Designing a small helical binder for alkylmercury lyase

A methionine sits on a loop of alkylmercury lyase from Dermacoccaceae, offering a flexible, greasy side chain for a partner to wrap around. It belongs to the site our 64-residue minibinder is modelled against. Every structure and binding effect described here is calculated, and none is measured.

Target sequence: MKCVLAVVPGCPHVGLAEKRFRSALEHAVAAAVDVEVIVIGDDAAAAERGFVGSPTFFIDGRDLFPAPGAVSAVACRMYRLADGRAAGVPDELELLDAVRAATTR

Starting binder: DDEEEELFRAVKADFERIVRRVRRNARSRRELRRGKRYLRRLAARYPEEYADFFRREYPDVFRD

Backbone model:
């Protein structure tokens, strides 16, 4: 299982995103799983990975928050929280749910 | 709320940068239309209230 956190250069959310991703993996998976943090610096790299904005969470190359029809971009990503606010990182429960969906079944 | 406003400022800057690049780099009407289509698809991923800002700010991008 390959867990990747992809960000743009200078992403202000990288620390929080990594902390939440590691926490979600710890709760969902019995084995220790490493998180690789990569930086997407150009449009070609974004397209190659299906990177639709920073931060994006991949498990085995699949976006944990699928966005059908979305275009790749070296840009910020907006996540919609449960209370309707827009945010730069999913909240902890949303990320845990997404990790569980990706790592079970 | 300050965090959401900061996020939107970053998203606006990203969109403007890409608009400028599309306008600067398009060598033909076809390339310009393709760039505008890309921008419309990018904006469609934002919450509606934020997408509406871009429709007002860059009406030429969102025509037809």

That methionine is target M78, near the end of a loop stretch that begins at G69. The binder's first helix lies along target V74 to M78 and reaches the strand at A86. Its second helix covers target V71, while the following loop and third helix come back to M78. All mutations are in the binder, and each variant is compared with the parent sequence, meaning the best design so far.

1. L7M/Y38W/R45Y is predicted to be strongly affinity-reducing. In the parent sequence, L7 nestles against target M78 and A86 to G88, Y38 covers target V71 and hydrogen-bonds to the S72 backbone, and R45 rests on target A70. The variant has no reliable docked structure. Larger rings may crowd the loop, but no single mutation can be blamed.

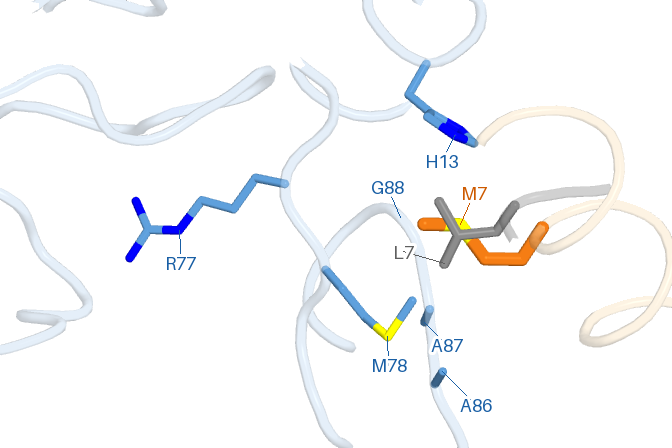
L7M near target M78, A86, A87 and G88, with the old side chain in gray, the new one in orange and target residues in blue. Here and below, any dashes link polar atoms that lie close in one sampled model; the text follows the consensus of the predictions, so the two can differ.

2. R45→Q appears beneficial to predicted binding. The arginine on helix 2 sits close to target R77, positive against positive. Glutamine keeps the contact with target A70 and adds a hydrogen bond to the V71 backbone. Trading repulsion for a neutral polar partner probably explains the gain, and this variant becomes the parent sequence.

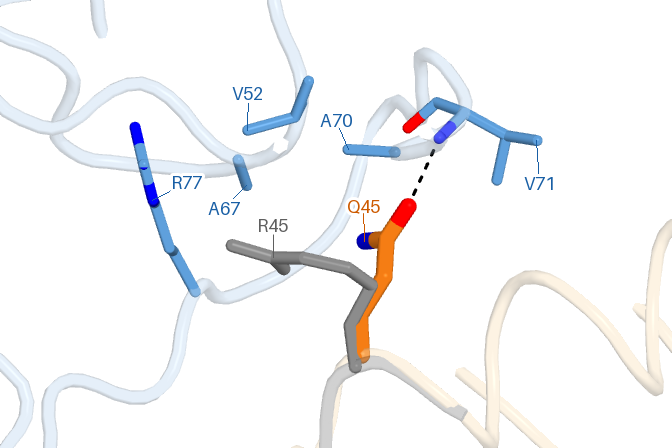
R45→Q near target A70, V71 and R77.

3. The computed effect of L7V/E49D/Y50L on binding is roughly null. V7 still reaches target M78 and A87 but loses A86 and G88. The shorter D49 drops the salt bridge to target R80, and L50 only grazes M78. New packing, by F8 on target M78 and A86 and by A10 on target C76, may compensate. The parent sequence stays.

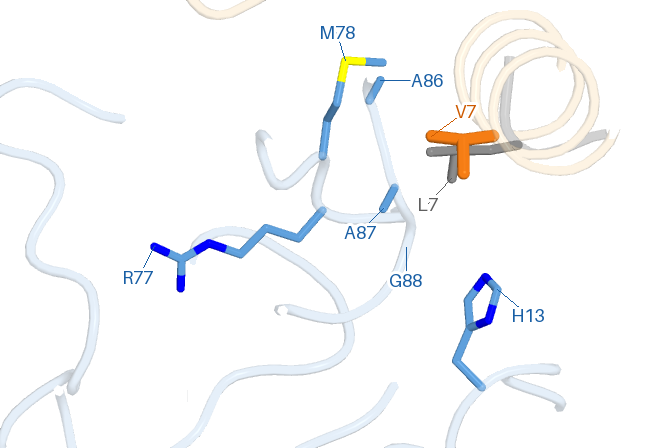
L7→V near target M78, A86, A87 and G88.

4. I18→L classifies as affinity-reducing in the model. Neither side chain holds a steady contact with the target from this spot on helix 1, so the contacts don't explain the loss. Isoleucine stays.

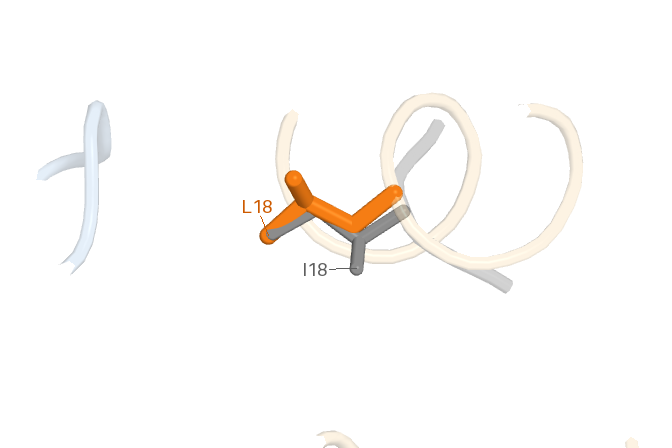
I18→L, with no target residue close enough to draw.

5. E4Y/L42Y/E49R appears highly detrimental to modelled binding. Before the change, E4 hydrogen-bonds to the backbone of target A86, L42 leans on target V71, and E49 pairs with target R80. Afterward, the binder finds no convincing placement. An arginine facing R80 could repel it, and either tyrosine could be too bulky. The variant is dropped.

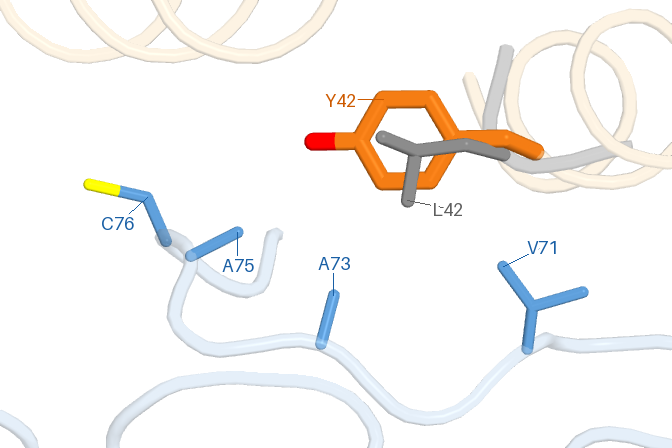
L42→Y near target V71, A73, A75 and C76.

6. For R41F/Q45I/P47R, the predicted effect is very unfavorable. R41 had covered target V71, Q45 had bonded to its backbone, and P47 had rested on target M78 and R80. No dependable complex emerges. Isoleucine's side chain cannot make Q45's hydrogen bond, and R47 would bring positive charge toward R80, though neither explanation is tested alone.

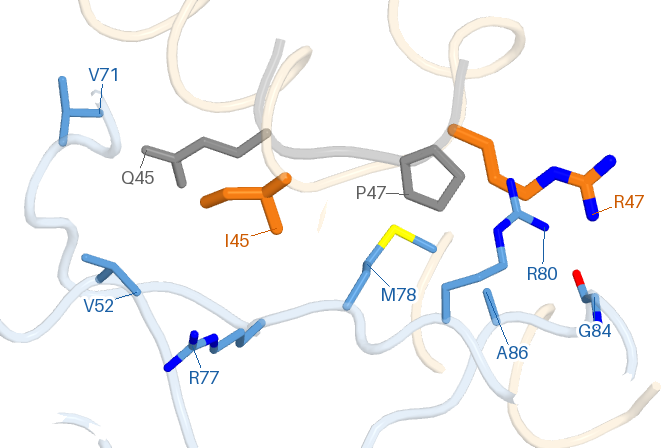
Q45I/P47R laid onto the earlier design's pose, near target V71, R77, M78 and R80.

7. A10I/R30E/Y50L ranks as affinity-enhancing by computation. A10 only brushed target C76, whereas the larger I10 reaches target P12. L50 keeps target M78 but gives up A86, and position 30 makes no steady contact either way. Elsewhere, F8 settles on target M78, and V11 and D14 on C76, while Y38 loses its backbone hydrogen bond. Better hydrophobic packing may be responsible, but the credit belongs to the set, which becomes the parent sequence.

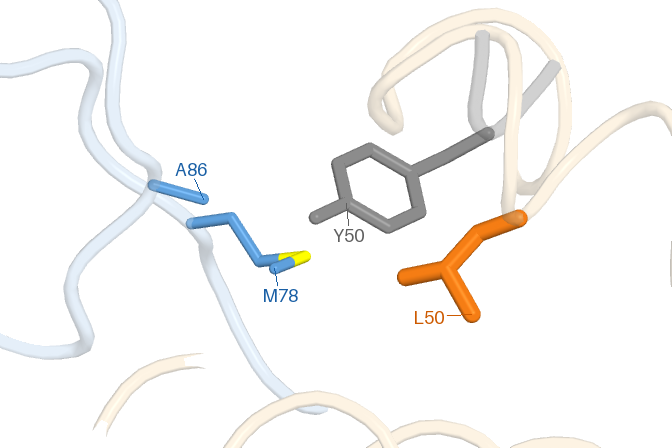
Y50→L near target M78 and A86.

8. R21→Q appears inconsequential for predicted binding. The arginine on helix 1 forms a salt bridge with target D43, and glutamine makes no lasting contact. That pair seems to add little, as is common for salt bridges exposed to water. The parent sequence keeps R21.

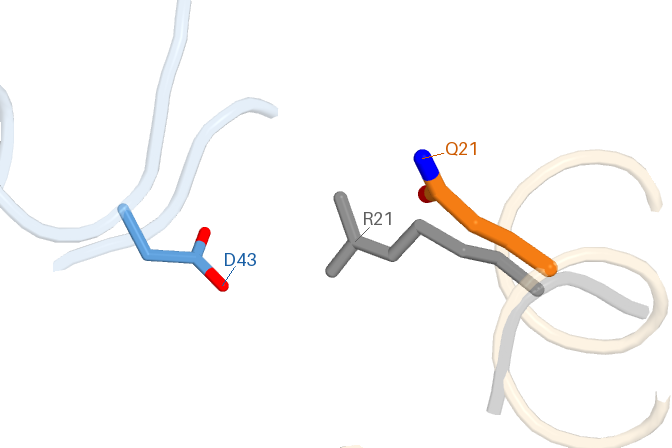
R21→Q near target D43.

9. The modelled effect of E6A/F15W/Y38K is unfavorable. Positions 6 and 15 have no steady target contact before or after. K38 retains the tyrosine's packing on target V71 and A73, and adds a salt bridge to D43 and a hydrogen bond to the S72 backbone. However, L42 loses target A75, and Y46 loses a hydrogen bond to the target C76 backbone. The bulky W15 might shift the helices; in any case, new polar contacts don't ensure a better design.

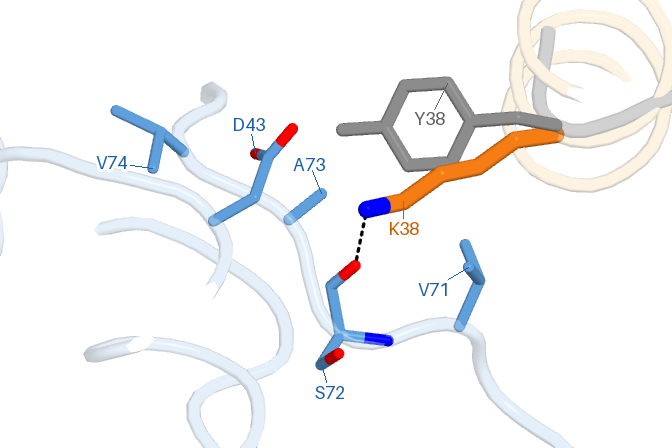
Y38→K near target D43, V71, S72 and A73.

10. I18→W is classed as sharply affinity-reducing in the prediction. In the current parent sequence, I18 touches target A75. Tryptophan gives that up and hydrogen-bonds to the target V74 backbone, while R17 loses its own bond there. Since leucine also fared worse, this position seems to suit isoleucine's compact, branched shape.

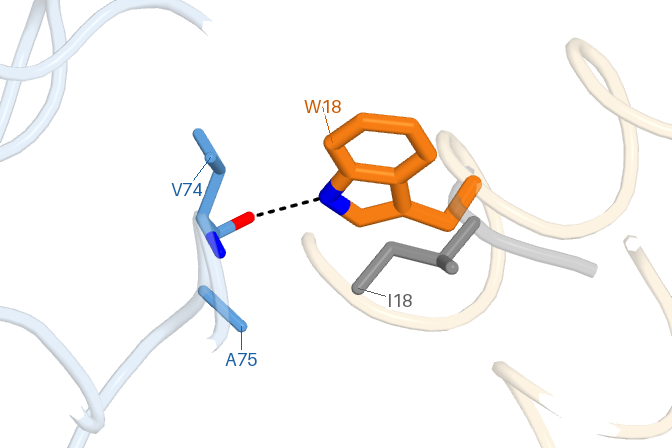
I18→W near target V74 and A75.

11. R41→A appears to make little difference to computed binding. Arginine hydrogen-bonds to the backbone of target G69 and lies against V71, and alanine keeps only the V71 contact. The long charged side chain therefore looks dispensable, although the parent sequence is retained.

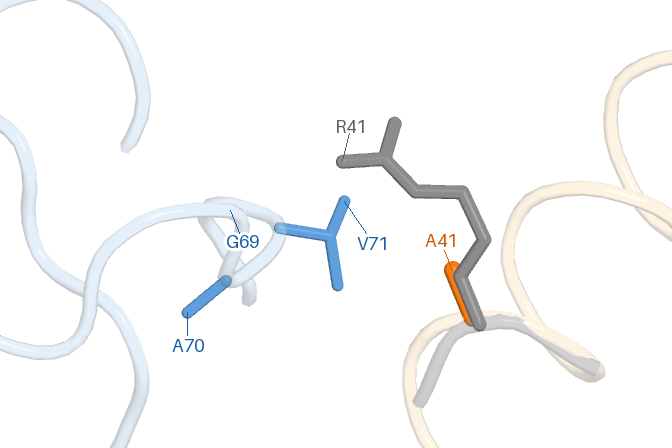
R41→A near target G69, A70 and V71.

12. For D14→L, the expected effect on binding is strongly unfavorable. Aspartate, midway along helix 1, hydrogen-bonds to the backbone of target C76. Leucine packs against target A75 and C76 but cannot make that bond. R17 also loses its bond to target V74 and I18 slips off A75, and Y38 regaining target S72 does not rescue the variant. The likely lesson is that covering a loop's backbone without satisfying its polar groups is costly.

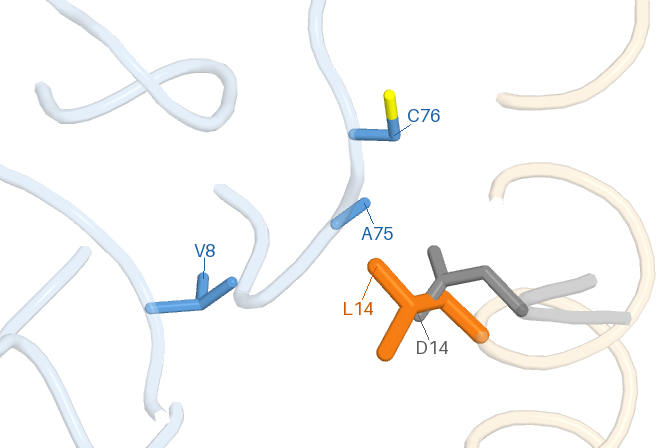
D14→L near target A75 and C76.

13. D1S/V11A/R41K is predicted to be affinity-enhancing. S1 just reaches target R85, where D1 had no steady contact. A11 only skims target C76 and M78, which valine had pressed against, and K41 keeps target V71 but loses the G69 bond. Meanwhile I10 moves from target P12 to C76, D14 takes up packing on target A75 as I18 leaves it, and Y38 bonds to the target S72 backbone again. A smaller residue at 11 may let helix 1 settle differently, but that is not isolated. All three mutations enter the parent sequence.

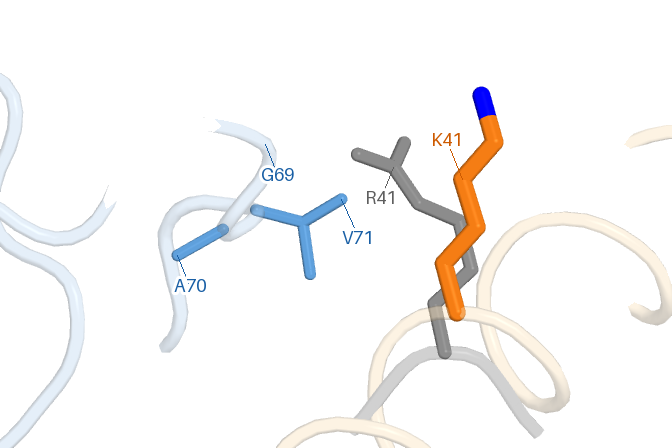
R41→K near target G69, A70 and V71.

14. E4A/R21H/K41M appears detrimental to predicted binding. A4 loses the hydrogen bond to the target A86 backbone and most of the packing there. H21 loses the salt bridge to target D43, while M41 still covers target V71. Positions 21 and 41 each tolerated an earlier substitution, so E4→A is the leading suspect, though unproven.

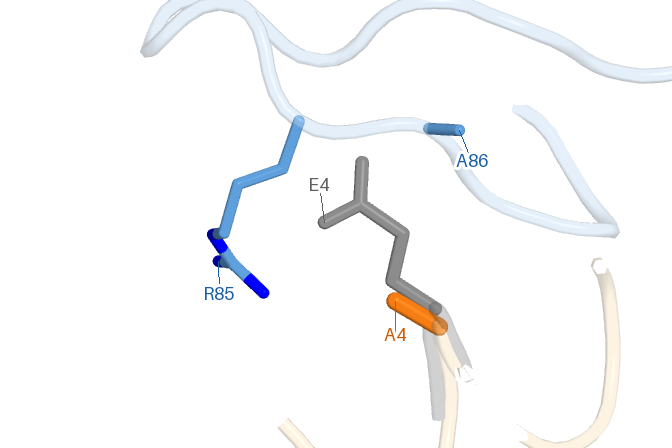
E4→A near target R85 and A86.

15. The calculated effect of E4W/I10Q/K41Y is severely unfavorable. The mutations replace the glutamate bonded to target A86, the isoleucine on target C76 and the lysine on target V71, and the model no longer places the binder with any confidence. As in variants 5 and 6, an aromatic ring at 4 or 41 accompanies the collapse, always alongside other changes.

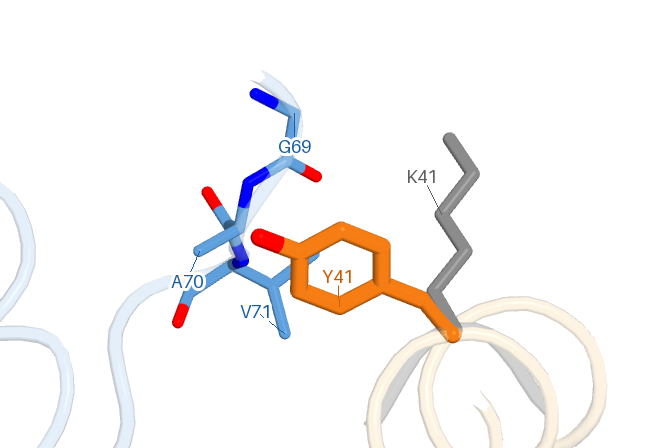
K41→Y laid onto the earlier design's pose, near target G69, A70 and V71.

16. Y38L/K41I/L42M falls into the affinity-reducing class in the model. L38 and I41 both stay on target V71, but leucine has no hydroxyl to replace Y38's hydrogen bond to the target S72 backbone. M42 makes only glancing contact with target V71 and A75, where leucine had sat firmly on V71. Hydrophobic character alone does not seem enough on this face of helix 2.

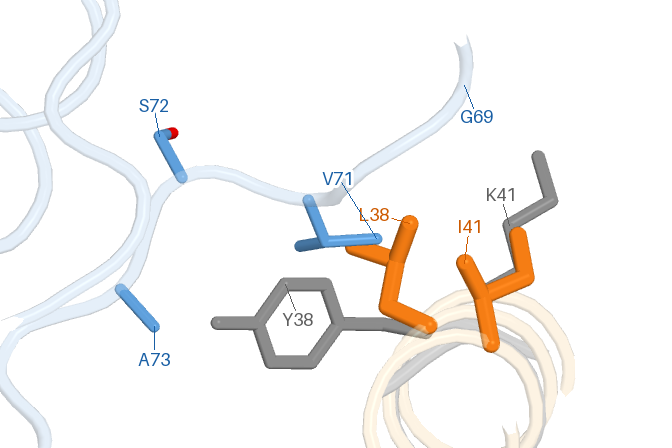
Y38L/K41I near target G69, V71, S72 and A73.

17. F8G/A11I/Y46E appears harmful to computed binding. I11 gains a firmer contact with target M78, but G8 loses the phenylalanine's contact, E46 scarcely reaches the methionine that Y46 had covered, and L50 comes away too. Dismantling this hydrophobic shell is a plausible cause, and glycine may also loosen helix 1. The parent sequence stands.

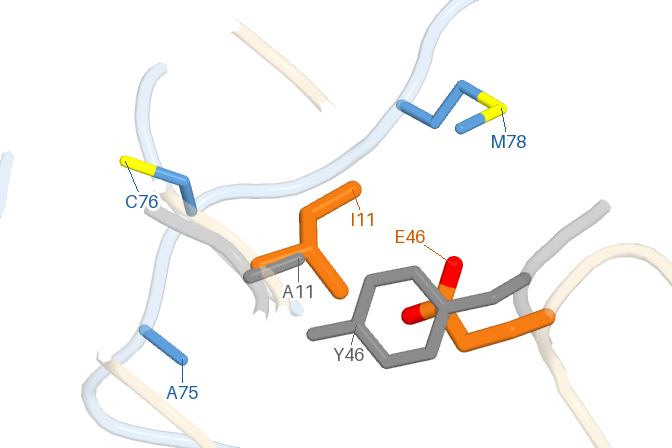
A11I/Y46E near target A75, C76 and M78.

The best design overall is variant 13, which carries D1S/A10I/V11A/R30E/R41K/R45Q/Y50L. It is predicted to bind far better than the starting binder, with a confidently modelled interface.

Final binder: SDEEEELFRIAKADFERIVRRVRRNARSREELRRGKRYLRKLAAQYPEELADFFRREYPDVFRD

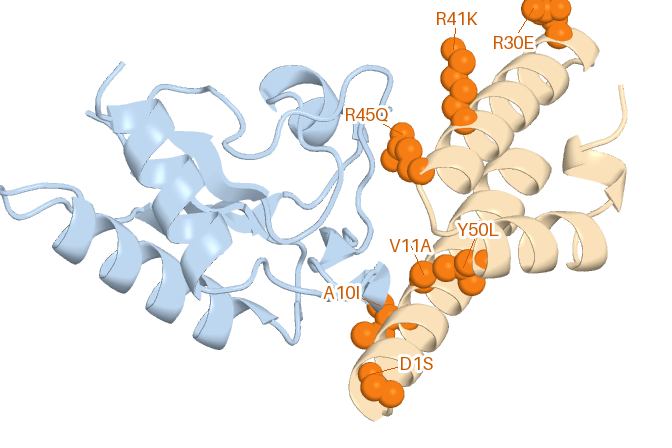
The final complex, with the target in pale blue, the binder in pale orange and side chains that differ from the start as orange spheres.

The predictions favor a hydrophobic shell around target M78, supplied by binder L7, F8, Y46, P47 and L50, with I10 on target C76 and room for a small residue at 11. They also favor polar side chains that meet the target's backbone: binder E4 at A86, D14 at C76, R17 at V74, Y38 at S72 and Q45 at V71. Single mutations give the clearest support for aspartate at 14, glutamine over arginine at 45, and isoleucine at 18. Binder L42 and K41 help cover target V71, though 41 also accepts alanine, and the salt bridge from R21 to target D43 looks optional.

The models argue against a hydrophobic replacement for D14, a bulky ring at 18, and positive charge beside target R77. On the weaker evidence of combined mutations, they also discourage arginine facing target R80, aromatic residues at 4 or 41, and stripping the rings away from target M78.